Biochemist: The target is nucleoid-associated protein SAMN05660706_11047 from Desulfallaceae: MNNSPNMAGFMPLIQQLQEQLKQMTVKISAGEGAVQLIMNGNQEVVQLHFKPDLLKDPARLAELTVEAFNEGMRESKKMVREQLSKLTGGLNIPSVPGLI

The starting nanobody, numbered sequentially, is: EVQLVESGGGLVQAGGSLRLSCAASGRLIYAGPFGWFRQAPGKERTFVARIWYNEGLDYYADSVKGRFTISRDNAKNTVYLQMNSLKPEDTAIYYCAAIIHTRVSHEPTYWGQGTQVTVSS

Computed backbone of the complex, before any changes:
Amino acid sequence: MNNSPNMAGFMPLIQQLQEQLKQMTVKISAGEGAVQLIMNGNQEVVQLHFKPDLLKDPARLAELTVEAFNEGMRESKKMVREQLSKLTGGLNIPSVPGLI
Amino acid sequence: EVQLVESGGGLVQAGGSLRLSCAASGRLIYAGPFGWFRQAPGKERTFVARIWYNEGLDYYADSVKGRFTISRDNAKNTVYLQMNSLKPEDTAIYYCAAIIHTRVSHEPTYWGQGTQVTVSS
Repeated sequence: MNNSPNMAGFMPLIQQLQEQLKQMTVKISAGEGAVQLIMNGNQEVVQLHFKPDLLKDPARLAELTVEAFNEGMRESKKMVREQLSKLTGGLNIPSVPGLI
Repeated sequence: EVQLVESGGGLVQAGGSLRLSCAASGRLIYAGPFGWFRQAPGKERTFVARIWYNEGLDYYADSVKGRFTISRDNAKNTVYLQMNSLKPEDTAIYYCAAIIHTRVSHEPTYWGQGTQVTVSS
């Protein structure tokens, strides 16, 4: 029944938001649109698109994909933190394993 | 569950302007893309514009490019459609939509009730 007061008050918010994390999405474009991806708030890539001509240049495809993934990670974290801040009235949400 | 409420529709003369708003509401948050769609009398609902949370790569139907501008206020969870140089062909019910992307789908999942825009000549 009893846990740390801080964690007990925080856990229902996390559980409520887990289903919403998959509905939060950002779109990333790298290489002038040559690689595009959609990443959700759970940092899962939901869709990936690239121009077929990149198949002729696997090294560039790989580099642009790395760039897009890393940018997606940054934008997803920013989005989640901004939206959680609205729910808590501006309270900064600590980093919690499983809430990425 | 996302609930969407459109506002700002009305009657306007050709060449005029209107600004539509769409507020997402409820205890749950939504930070996915929003779209505007419209349905003219006797026609199917068609795409107008789409905007993502984090990027300025707004996308517009050809019929409205240069005249309409979509924008969003992430703090208010609200999306806007500024409609300029309105034409009688723009007469329609305008719907806001929340678009949930999956591996296989990019179709709107949640819709507002719509707001009427009427452009008189």

Structural biologist: All structures and outcomes here are computed predictions, not measurements.

Biochemist: The first step makes Leu28Asp, Tyr30Phe, Gly32Glu and Arg103Gly in the nanobody. What happens?

Structural biologist: The calculation strongly disfavors it. In the parent, CDR1's Leu28 rests against target Gln16 and Gln20, while the other three make only glancing contact. The variant has no reliable binding pose. Two new acids may suit this surface poorly, but neither is tested alone.

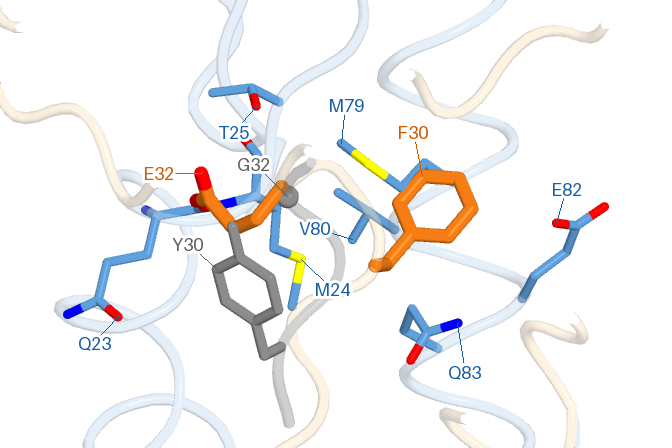
Tyr30Phe and Gly32Glu on the parent's pose near target Gln23, Met24 and Gln83, with old side chains gray, new ones orange and target residues blue. The close-ups each come from a single predicted structure, whose polar contacts are dashed; the text counts only contacts that most of the models share.

Biochemist: What about Leu28Gly, Ile29Leu, Gly32Lys and Trp52Tyr?

Structural biologist: That set is far inferior by the score. The parent's Ile29 nestles among target Leu17, Met24, Gln83 and Leu87, and CDR2's Trp52 covers target Thr25, Val26, Lys27 and Ile38. No convincing complex forms, and the cause could be any of the four.

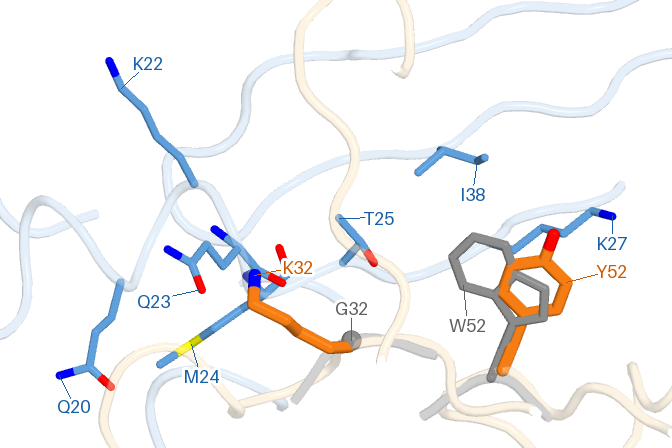
Trp52Tyr and Gly32Lys on the parent's pose, beside target Met24, Thr25, Lys27 and Ile38.

Biochemist: And Leu28Gln, Trp52Glu, His101Met and Thr102Ser?

Structural biologist: They are heavily disfavored by the calculation. In the parent's CDR3, His101 lies against target Ile38 and Thr102's backbone hydrogen-bonds to target Gln47. The variant cannot be placed reliably, perhaps because two hydrophobic contact residues turn polar together.

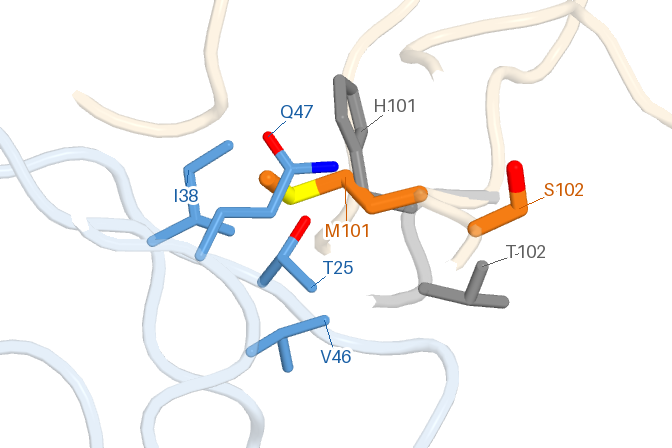
His101Met and Thr102Ser on the parent's pose, near target Ile38 and Gln47.

Biochemist: How does Tyr53Trp fare?

Structural biologist: By the score, it is much inferior. CDR2's Tyr53 leans on target Met79 and hydrogen-bonds to Glu82 and Gln83. Tryptophan is bulkier and lacks the hydroxyl, which may explain why no dependable pose remains.

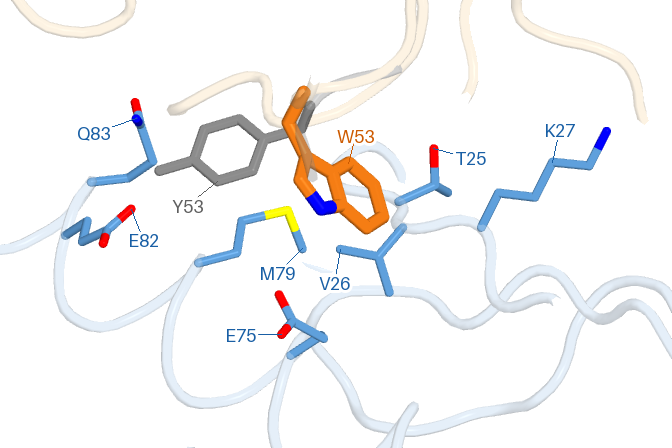
Tyr53Trp on the parent's pose, among target Met79, Glu82 and Gln83.

Biochemist: What does Arg103Ala do by itself?

Structural biologist: The calculation favors it, so it becomes the parent. Either side chain at this CDR3 position only grazes target Val46. The gains lie in CDR1: binder Arg27 hydrogen-bonds to target Gln23, while Leu28's backbone bonds to target Gln20 and Ile29 rests against it. The local contacts don't explain that distant change.

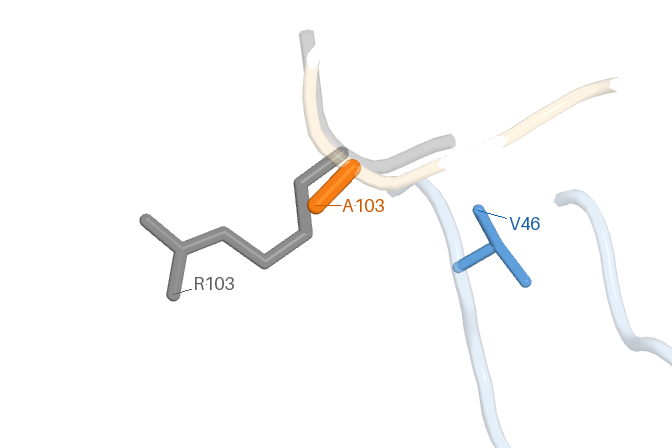
Arg103Ala beside target Val46.

Biochemist: Next come Leu28Gly, Tyr30Ser, Pro33Ala and Tyr53Arg.

Structural biologist: This step is far inferior by the score, and Ala103's variant stays the parent. There, Tyr30's backbone bonds to target Gln83, Pro33 brushes target Thr25, and Tyr53 engages target Met79, Glu82 and Gln83. The new design has no trustworthy pose, possibly from losing so much nonpolar surface.

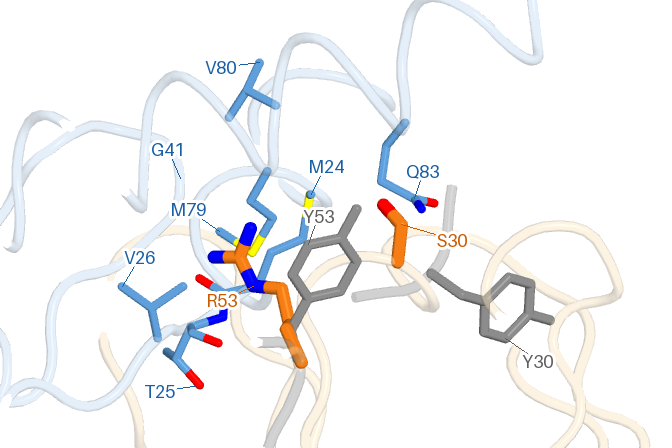
Tyr53Arg and Tyr30Ser on the parent's pose, near target Met24, Met79 and Gln83.

Biochemist: And Ile29Asn?

Structural biologist: The calculation strongly disfavors it. Binder Ile29 now sits among target Leu17, Gln20, Leu21, Met24, Gln83 and Leu87, with a backbone bond to Gln20. Asparagine yields no credible complex, probably because this largely greasy helical pocket offers an amide too few polar partners.

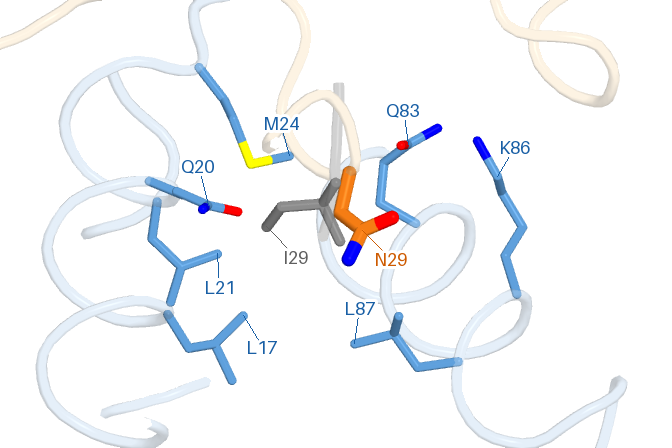
Ile29Asn on the parent's pose, surrounded by target Leu17, Leu21, Met24 and Leu87.

Biochemist: What of Leu28Phe, Ile29Thr, Pro33Gln and Ser105Gly?

Structural biologist: Together they are much inferior by the score. The parent's Leu28 contacts target Gln16 and Gln20, while CDR3's Ser105 only skims target Gln47. No reliable pose emerges. Threonine keeps Ile29's branching but is smaller and polar, making it one suspect among four.

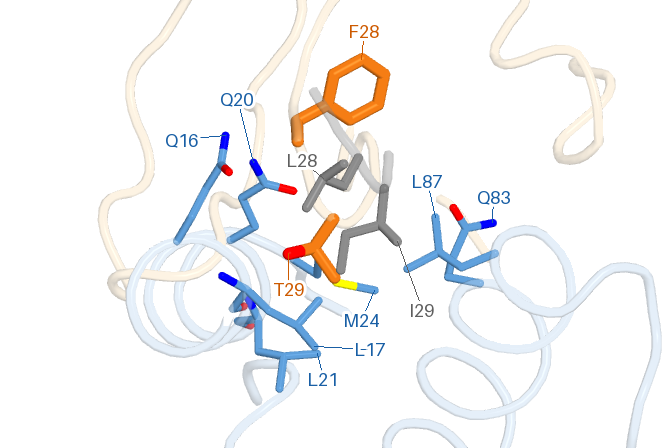
Ile29Thr and Leu28Phe on the parent's pose, near target Gln16, Leu17, Gln20 and Leu87.

Biochemist: How about Tyr30Ile?

Structural biologist: It is sharply disfavored by the calculation. Binder Tyr30 bonds to target Gln83 through its backbone, which isoleucine also has, yet the variant finds no convincing pose. The contacts don't explain this; perhaps a ring here helps shape CDR1.

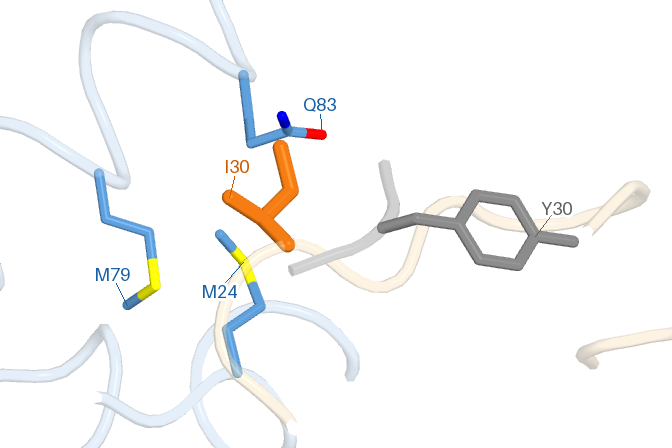
Tyr30Ile on the parent's pose, near target Met24, Met79 and Gln83.

Biochemist: And Ile29Ser?

Structural biologist: The score puts it far below the parent, with no dependable pose. Serine is small and polar, so it presumably leaves the space between target Leu17, Leu21, Met24 and Leu87 poorly filled.

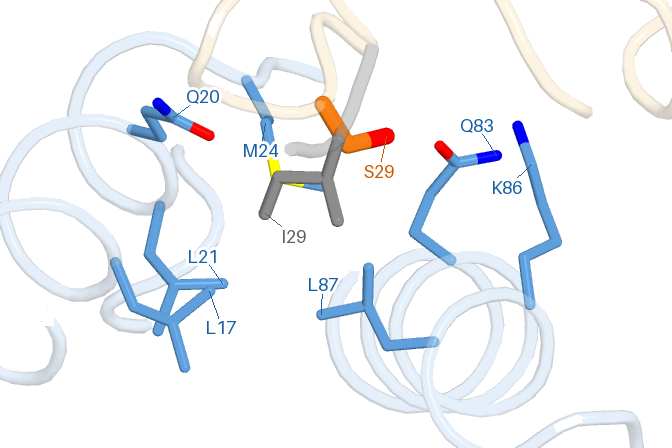
Ile29Ser on the parent's pose, among target Leu17, Leu21, Met24 and Leu87.

Biochemist: What happens with Ile100Leu?

Structural biologist: It is inferior by the score. Both isomers at this CDR3 position lie against target Gln23, but binder Ile29 loses touch with target Leu21, and Tyr30 loses its backbone bond to target Gln83. The different branching may nudge CDR1 out of place.

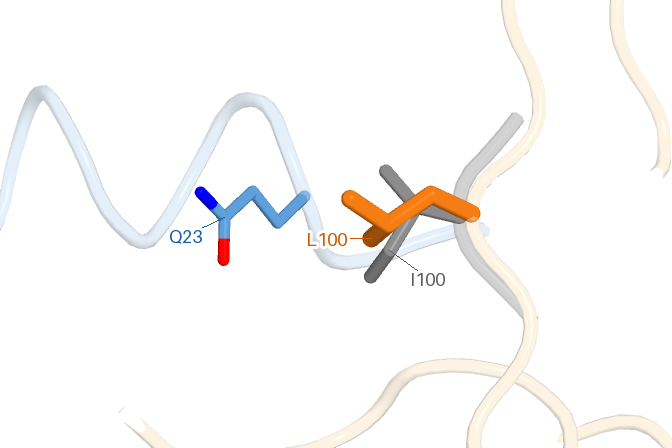
Ile100Leu beside target Gln23.

Biochemist: And Arg27His in the nanobody?

Structural biologist: The calculation disfavors it by a wide margin. Binder Arg27 lies along target Gln20 and hydrogen-bonds to Gln23. Histidine gives no reliable pose, plausibly because it is too short to do both.

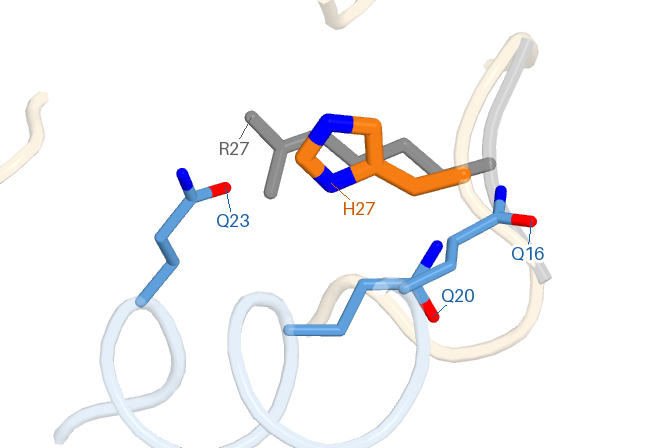
Arg27His near target Gln16, Gln20 and Gln23.

Biochemist: What about Leu28Met, Tyr30Phe, Gly32Ile and Trp52Tyr?

Structural biologist: This step is far superior by the score and becomes the parent. Met28 keeps the contact with target Gln16 and the backbone bond to Gln20, and now also presses against Leu17 and Gln20. Ile32 settles on target Met24, which glycine hardly reached. Phe30 loses the backbone bond to target Gln83, and Tyr52 keeps only target Lys27 of tryptophan's partners. Binder Tyr59 also meets that lysine, and Tyr53 trades packing against target Gln83 for a hydrogen bond.

Added hydrophobic contact in CDR1 may drive the gain, but no mutation is isolated. Phe30 and Tyr52 each appeared in a disfavored set earlier, so such a result needn't condemn every member.

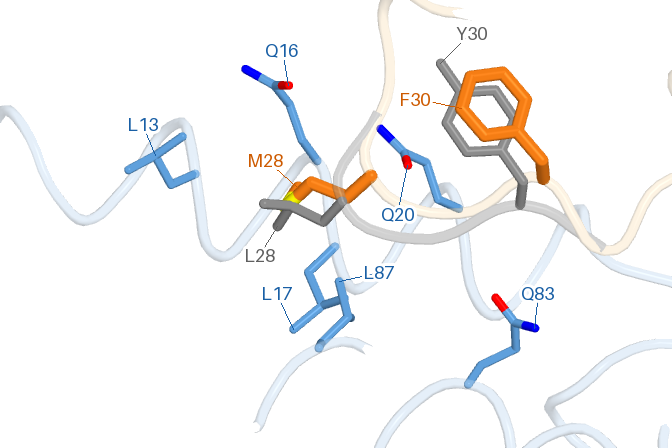
Leu28Met and Tyr30Phe near target Gln16, Leu17, Gln20 and Gln83.

Biochemist: How does Pro33Arg fare?

Structural biologist: It is strongly disfavored by the calculation. Binder Pro33 only brushes target Thr25, so lost contact hardly explains the absence of a credible pose. Proline may hold the loop's shape, or arginine may not fit.

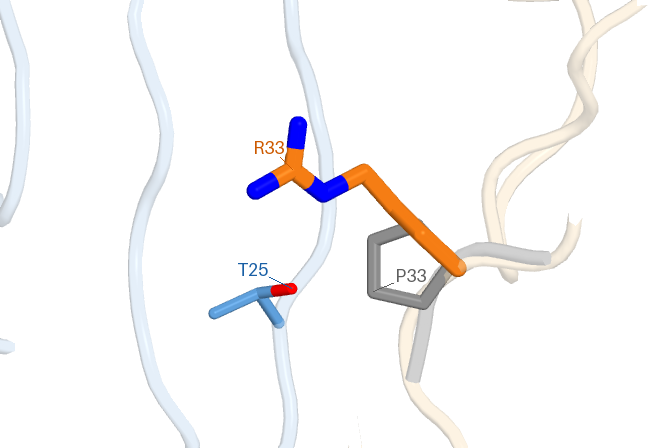
Pro33Arg on the parent's pose, beside target Thr25.

Biochemist: And Ile29Val, Pro33Tyr, Leu57Gly and Thr102Ile?

Structural biologist: By the score, they are far inferior. In the parent, Ile29 fills its pocket, CDR2's Leu57 rests on target Lys27, and Thr102's backbone bonds to target Gln47. The variant cannot be placed reliably. Valine and glycine both shrink contact residues, but the proline and threonine replacements could matter too.

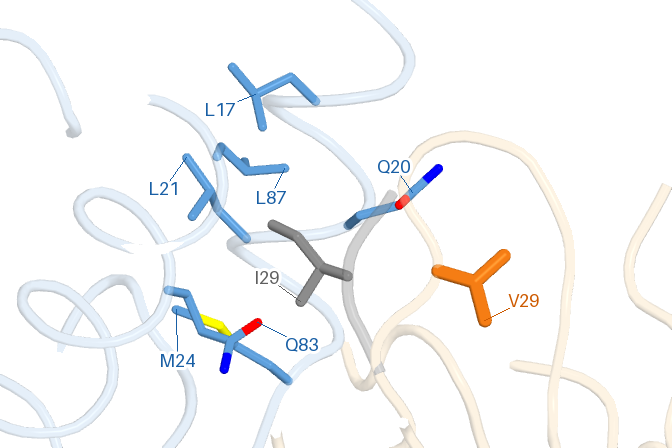
Ile29Val on the parent's pose, among target Leu17, Leu21, Met24 and Leu87.

Biochemist: What does Met28Tyr do?

Structural biologist: The calculation heavily disfavors it. Tyrosine contacts target Leu87 in place of Gln16, Leu17 and Gln20, and the backbone bond disappears. Binder Ile32 gains target Gln23, but binder Arg27 loses target Gln20 and Gln23, and Ile29 loses target Leu17. The rigid ring seems to pull CDR1 off that helix.

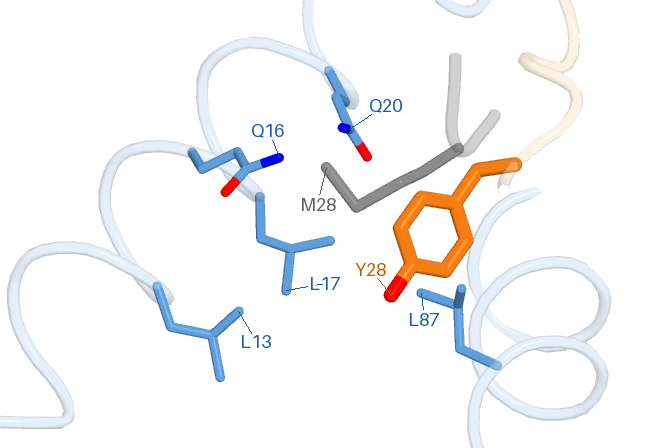
Met28Tyr near target Gln16, Leu17, Gln20 and Leu87.

Biochemist: Which design is best overall?

Structural biologist: The one carrying Leu28Met, Tyr30Phe, Gly32Ile, Trp52Tyr and Arg103Ala. It is far superior to the start by the score, though its predicted interface is only moderately confident.

Its sequence is: EVQLVESGGGLVQAGGSLRLSCAASGRMIFAIPFGWFRQAPGKERTFVARIYYNEGLDYYADSVKGRFTISRDNAKNTVYLQMNSLKPEDTAIYYCAAIIHTAVSHEPTYWGQGTQVTVSS

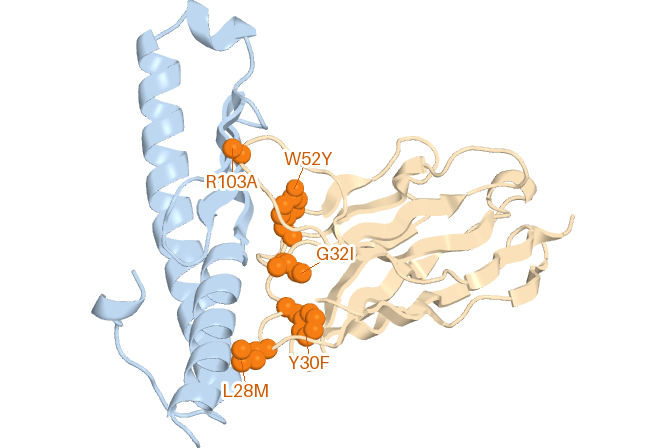
The whole final complex, with the target pale blue, the binder pale orange and side chains that differ from the start as orange spheres.

Biochemist: So what does this target want from a binder?

Structural biologist: The predictions favor a hydrophobic CDR1 flanked by hydrogen bonds. Binder Ile29 fills the pocket of target Leu17, Leu21, Met24 and Leu87, and Arg27 reaches target Gln23. Flexible Met28 and nonpolar Ile32 add contact, and position 30 stays aromatic, though Met28, Phe30 and Ile32 are favored only as a group with Tyr52.

In CDR2, the predictions favor Tyr53 against target Met79, Glu82 and Gln83, while binder Tyr52, Asn54, Leu57 and Tyr59 gather around target Lys27. In CDR3, they prefer isoleucine to leucine at 100 and alanine to arginine at 103, with the loop hydrogen-bonding to target Gln47.

They argue against polar residues at binder position 29, histidine at 27, tyrosine at 28, isoleucine at 30 and tryptophan at 53. Every design replacing Pro33 is disfavored too, although only arginine is tested there alone.